Student: How does a nanobody grip a site where helices and a proline-rich loop mix small nonpolar side chains with acidic ones?

Tutor: It has to cover the nonpolar surface without burying charges or backbone groups that lack partners. The target here is a TfoX N-terminal domain-containing protein from Actinomycetes. Every structure and binding effect we discuss is computed; none of these binders has been made or tested.

Student: The target sequence is: MAYDEQLAARVRELVPPGTAETRMFGGLAFMVNTHMALSLSGDGLLVRVDDPEAAAARGAEEMRMGERVMTGFMRVPAAALATDDALAGWVGPAVAEAQATPPKVRKTPKTPRRPKGSDKNG
The starting nanobody, numbered sequentially rather than by an antibody scheme, is: QVQLQESGGGLVQAGGSLRLSCKASGITFSIALVTWYRQAPGKERELVALIYLKDYIKTVDSVKGRFTISRDNVQNTVYLEMNNLKPEDTAVYYCNAQVLRERQDYWGQGTQVTVSS

In the binder's CDR3, Val99 only grazes target Pro17. Which binds more tightly, the V99D variant or the starting design?

Tutor: The variant is predicted to, and becomes the incumbent. Asp99 also just grazes Pro17, but the pose shifts. Binder Arg103 gains hydrogen bonds to the backbone of target Val15 and Pro16, while binder Arg101 loses its salt bridge to target Glu13. The benefit is probably indirect, through the loop's placement.

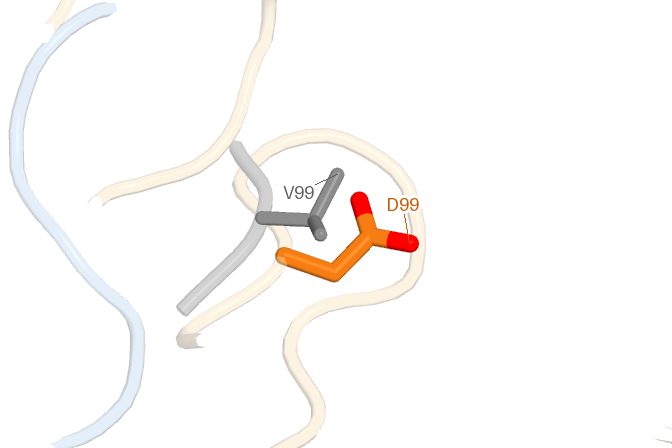
V99D, with no target residue near enough to draw; close-ups show old side chains in gray, new ones in orange and target residues in blue. In every panel, a dashed line is a polar contact in that particular model; the text goes by what most predictions agree on, which may be fewer bonds.

Student: Lys58 in CDR2 forms salt bridges with target Asp50 and Glu97. Does K58W make a better or worse binder?

Tutor: A far worse one, by prediction. Tryptophan lies against target Ala96, Glu97 and Ala100 in a shifted pose, but cannot pair with the acids, which likely explains the loss.

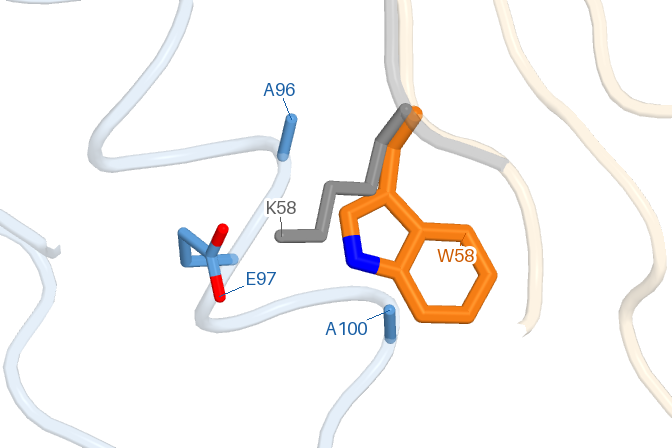
K58W beside target Ala96, Glu97 and Ala100, with the old binder laid onto the new pose.

Student: Binder Lys54 pairs with target Asp85. Binder Tyr56 hydrogen-bonds to the target's Ala88 backbone and covers Gly92 and Pro93. How does K54R+Y56S fare?

Tutor: Better in the model, so both replacements join the incumbent. As the pose shifts, Arg54 keeps the salt bridge and adds a hydrogen bond to Asp85's backbone and packing against target Ala88 and Gly89. Ser56 bonds to the Gly92 backbone and still touches Pro93. The pair may fit the helix more closely, but neither can be credited alone.

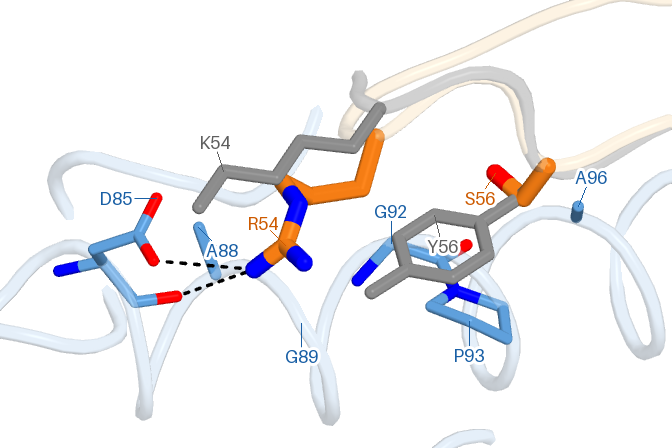
K54R+Y56S near target Asp85, Ala88, Gly92 and Pro93, with the old binder laid onto the new pose.

Student: Binder Lys58 still pairs with the target's acids. Does K58F strengthen or weaken binding?

Tutor: It is predicted to weaken it greatly, and no reliable pose emerges. Again, the missing positive charge is a plausible cause.

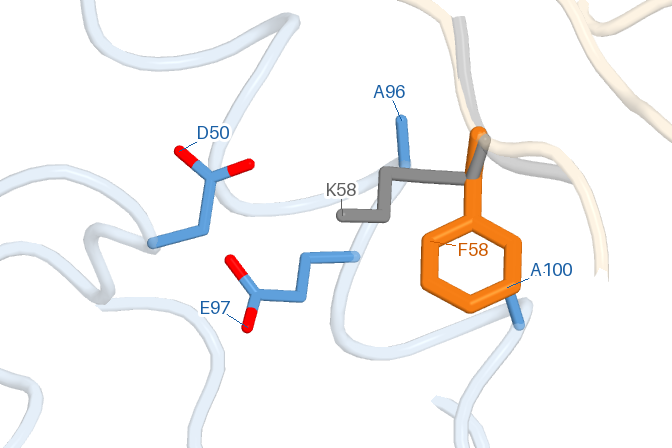
K58F with target Asp50, Ala96, Glu97 and Ala100.

Student: Gln98 in CDR3 rests on target Pro16 and Pro17. Would Q98L outcompete the incumbent?

Tutor: No, it is expected to lose. Leucine hardly reaches the prolines, and binder Arg103 loses its bond to target Val15. Shape seems to matter more here than hydrophobicity.

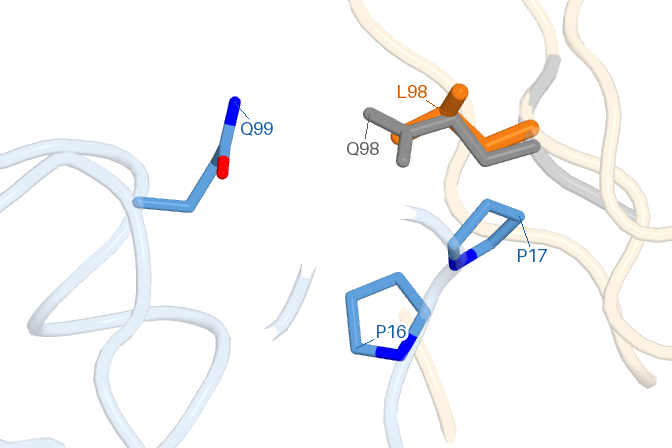
Q98L with target Pro16, Pro17 and Gln99.

Student: Leu33 in CDR1 contacts target Pro16 and Gln99. Which binds more tightly, L33I or the incumbent?

Tutor: The incumbent, by a wide predicted margin. Isoleucine only brushes target Val95 and Gln99, and CDR3 loses contacts with Pro16 as the pose moves. Branching nearer the backbone probably spoils the fit.

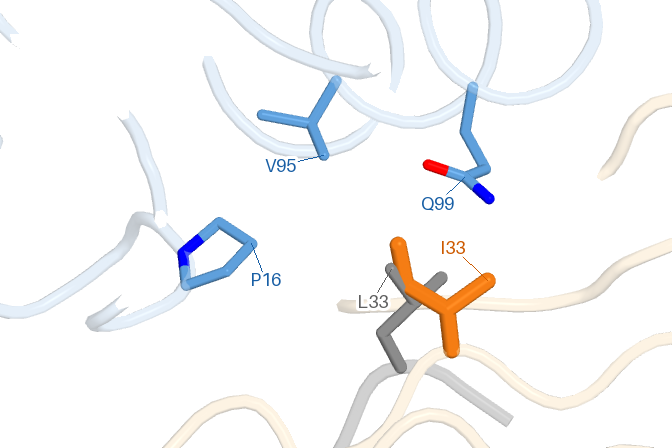
L33I with target Pro16, Val95 and Gln99.

Student: Binder Leu50 sits against target Ala96, Gln99 and Ala100. Is L50M a better or worse binder?

Tutor: Much worse, as modelled. Methionine touches the same residues, though binder Arg103 loses its bond to target Pro16. The contacts hardly explain so large a drop.

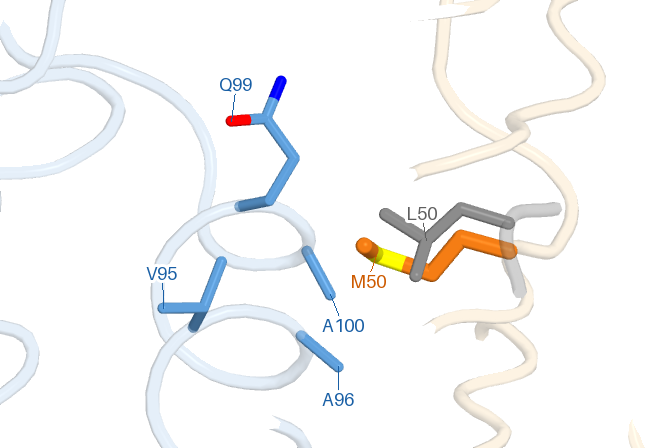
L50M with target Val95, Ala96, Gln99 and Ala100.

Student: Binder Leu100 meets target Leu14. How does L100Y fare?

Tutor: Far worse, in the prediction. Tyrosine spreads across target Glu13, Leu14 and Pro16, but binder Arg103 loses its hold on the target's loop. The ring may crowd out that more useful interaction.

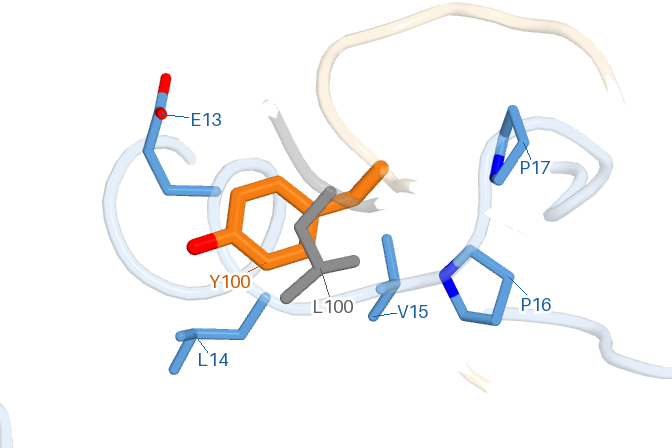
L100Y with target Glu13 through Pro17.

Student: Back at binder Leu50, over target Ala96, Gln99 and Ala100, does L50I strengthen or weaken binding?

Tutor: It is predicted to weaken it sharply. The contacts are unchanged and offer no explanation; perhaps leucine's exact shape matters.

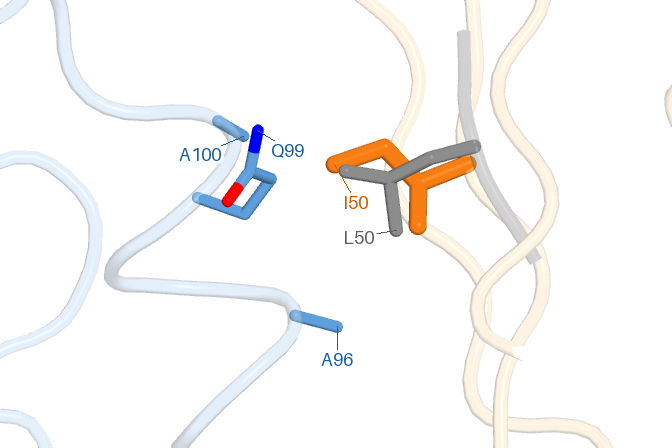
L50I with target Ala96, Gln99 and Ala100.

Student: Would L50Y, replacing that same leucine, outcompete the incumbent?

Tutor: No, it is expected to lose badly, and the model finds no convincing pose. A ring is probably too large for a spot already sensitive to shape.

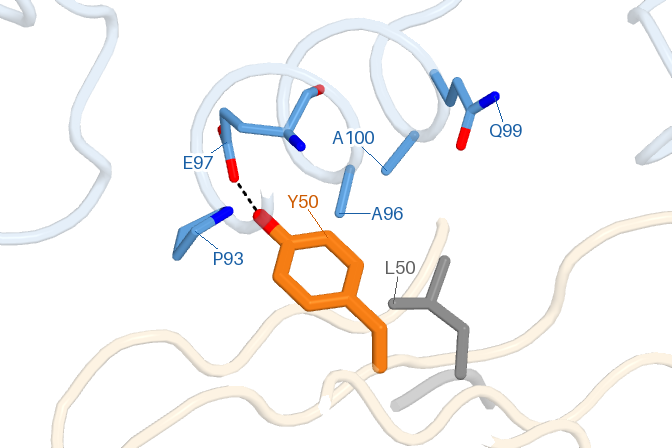
L50Y with target Pro93, Ala96, Glu97, Gln99 and Ala100.

Student: Besides pairing with acids, binder Lys58 lies along target Ala96, Glu97 and Ala100. Which binds more tightly, K58L or the incumbent?

Tutor: The incumbent is heavily favored in the prediction. Leucine preserves that packing but forms no salt bridges. Together with tryptophan and phenylalanine, this points to a need for charge.

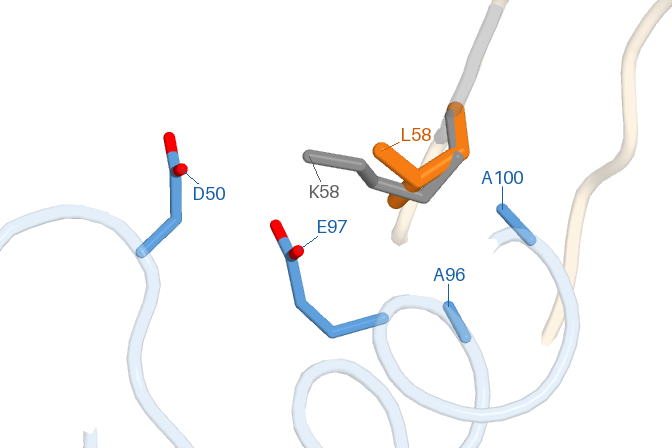
K58L with target Asp50, Ala96, Glu97 and Ala100.

Student: Is the binder better or worse with Q98R, at the glutamine touching target Pro16 and Pro17?

Tutor: Far worse, by prediction. Arginine keeps only Pro16, the pose moves, and binder Arg103 loses its bonds to the target backbone. Like leucine, it seems to unsettle CDR3.

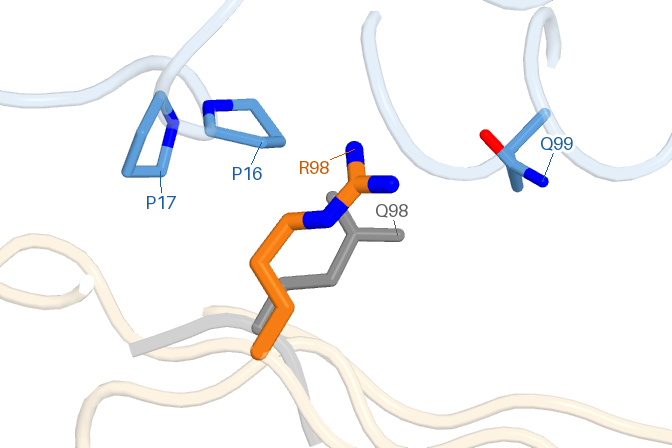
Q98R with target Pro16, Pro17 and Gln99.

Student: Binder Ser56 bonds to the target's Gly92 backbone and touches Pro93. How does S56E fare?

Tutor: Worse in the model. Glutamate contacts target Pro93 and Ala96, and binder Tyr37 gains a hydrogen bond to target Gln99, but the Gly92 bond disappears. Unlike serine's hydroxyl, a carboxylate cannot donate to a backbone carbonyl, which may be the cost.

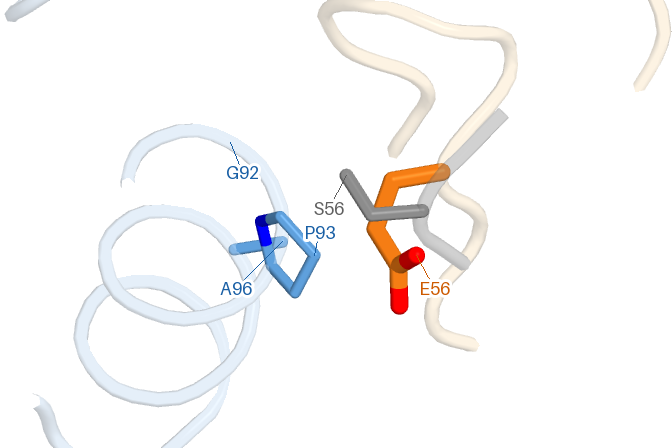
S56E with target Gly92, Pro93 and Ala96.

Student: Does L33Q, at the leucine against target Pro16 and Gln99, strengthen or weaken binding?

Tutor: It is predicted to weaken it substantially. Glutamine merely skims those residues and target Val95, and binder Leu50, Ser56 and Gln98 also lose contacts. As with isoleucine, looser packing here appears to disturb other positions.

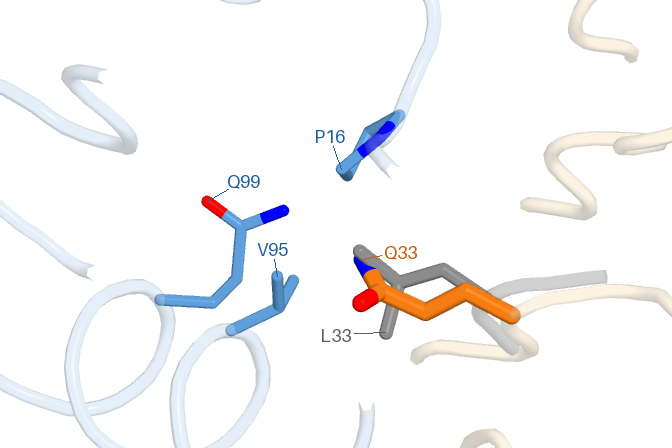
L33Q with target Pro16, Val95 and Gln99.

Student: Binder Leu53 touches target Leu14, while Leu50 covers target Ala96, Gln99 and Ala100. Would L50I+L53F outcompete the incumbent?

Tutor: No, it is expected to fall far behind. Ile50 keeps its neighbors and Phe53 adds target Ala88 and Gly92, but the pose shifts and binder Gln98 leaves the prolines. L50I alone already does badly, so we learn only that Phe53 fails to rescue it.

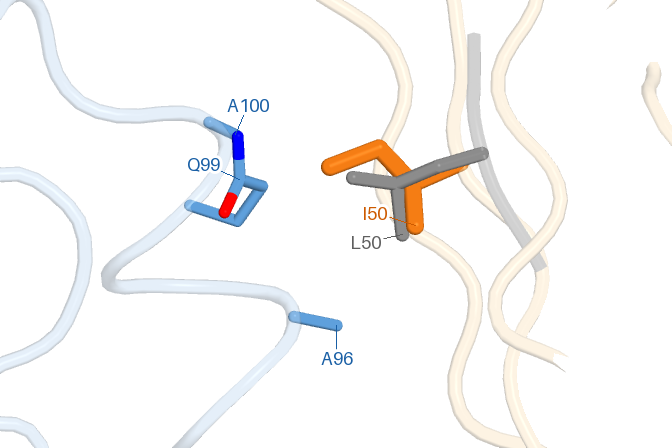
The L50I replacement of this variant, with target Ala96, Gln99 and Ala100.

Student: Binder Tyr52 hydrogen-bonds to the target's Leu14 backbone and contacts Pro16, Gly92 and Val95. Which binds more tightly, Y52W or the incumbent?

Tutor: The incumbent, with a large predicted lead. Tryptophan keeps the packing and adds target Val15, but the hydrogen bond goes and the pose shifts. Tyrosine probably suits this spot by combining a ring with a well-placed hydroxyl.

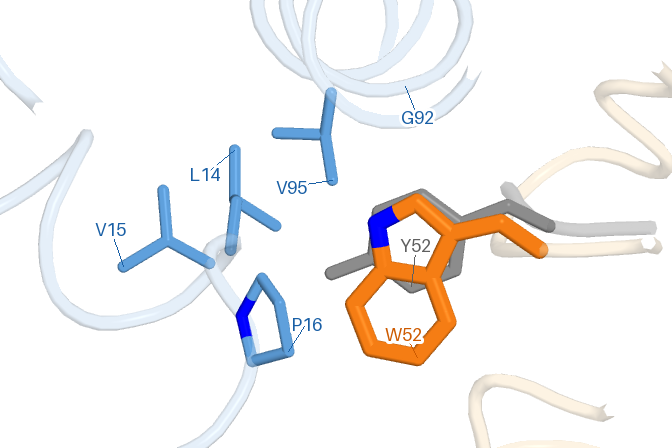
Y52W with target Leu14, Val15, Pro16, Gly92 and Val95.

Student: Binder Ser56 holds the target's Gly92 backbone, while Asp105 in CDR3 has no lasting target contact. Is S56R+D105E better or worse?

Tutor: Worse, as computed. Arg56 touches target Pro93 without bonding to Gly92, and Glu105 makes no lasting contact. Binder Tyr37 gains its bond to target Gln99. The resemblance to S56E casts suspicion on position 56, though this variant cannot separate the replacements.

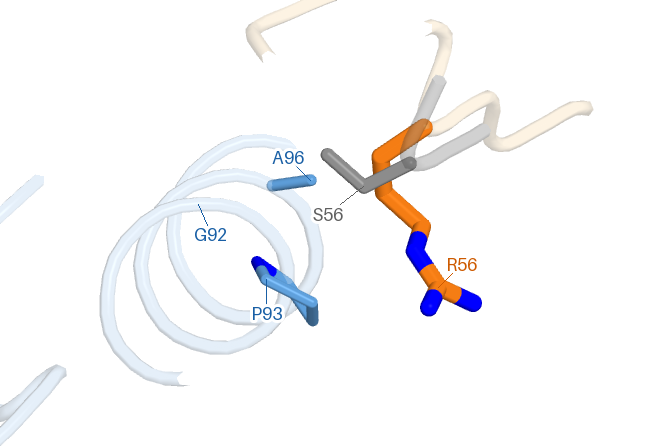
The S56R replacement of this variant, with target Gly92, Pro93 and Ala96.

Student: How does L100F fare, at the binder leucine that meets target Leu14?

Tutor: Far worse in the model. Phenylalanine leaves Leu14 for target Pro16 and Pro17 in a shifted pose, and binder Arg103 loses its backbone bonds. As with tyrosine, a ring seems to compete for the loop.

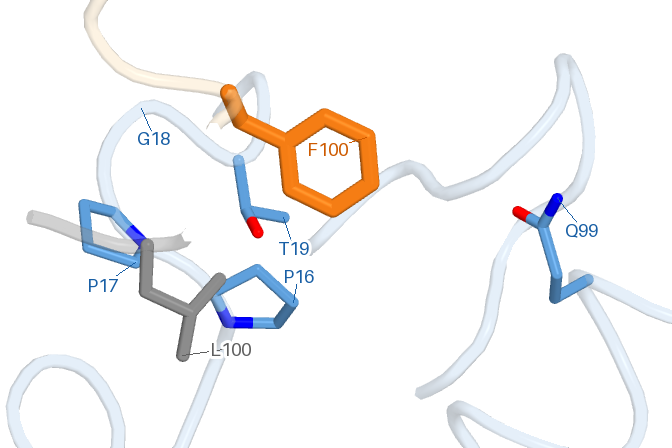
L100F near target Pro16, Pro17 and Gln99, with the old binder laid onto the new pose.

Student: Binder Asp105 has no persistent target partner. Does D105E alone strengthen or weaken binding?

Tutor: It is predicted to strengthen it, and becomes the incumbent. Glu105 has no persistent partner either, so contacts do not explain the gain. The result does suggest that Arg56 was the liability in S56R+D105E.

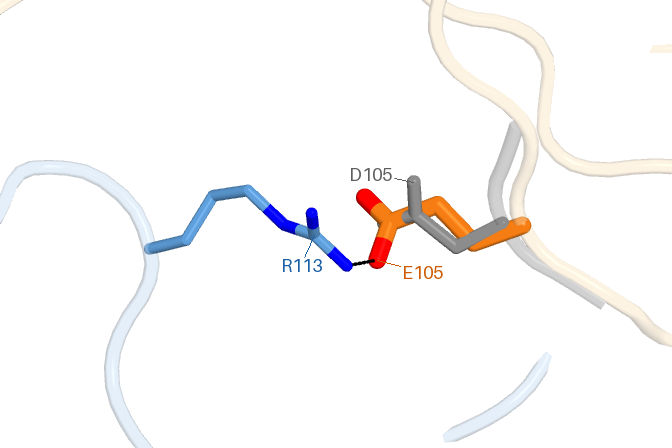
D105E with target Arg113.

Student: Which design is best overall?

Tutor: The one carrying K54R+Y56S+V99D+D105E. It is predicted to bind far better than the start, with a confidently modelled interface.

Its sequence is: QVQLQESGGGLVQAGGSLRLSCKASGITFSIALVTWYRQAPGKERELVALIYLRDSIKTVDSVKGRFTISRDNVQNTVYLEMNNLKPEDTAVYYCNAQDLRERQEYWGQGTQVTVSS

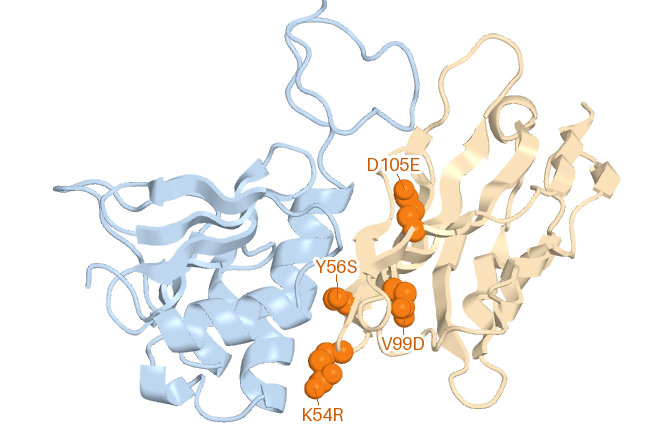
The final complex, with the target pale blue, the binder pale orange and side chains that differ from the start as orange spheres.

Student: What does this target want from a binder?

Tutor: The predictions favor positive charges facing its acids: binder Lys58 at target Asp50 and Glu97, and Arg54 at target Asp85, the latter assessed only together with Ser56. They favor leucine specifically at binder positions 33, 50 and 100, against target Pro16, the Ala96 to Ala100 patch and Leu14, respectively.

They also favor hydrogen bonds to the target's backbone, from binder Tyr52 to Leu14, Ser56 to Gly92, and Arg103 to Val15 and Pro16, with binder Gln98 resting on the prolines. Binder Asp99 and Glu105 appear to help indirectly.

They argue against uncharged side chains at binder position 58, long charged ones at 56, rings at 50 or 100, tryptophan at 52, and replacements that pull Arg103 off the target's loop.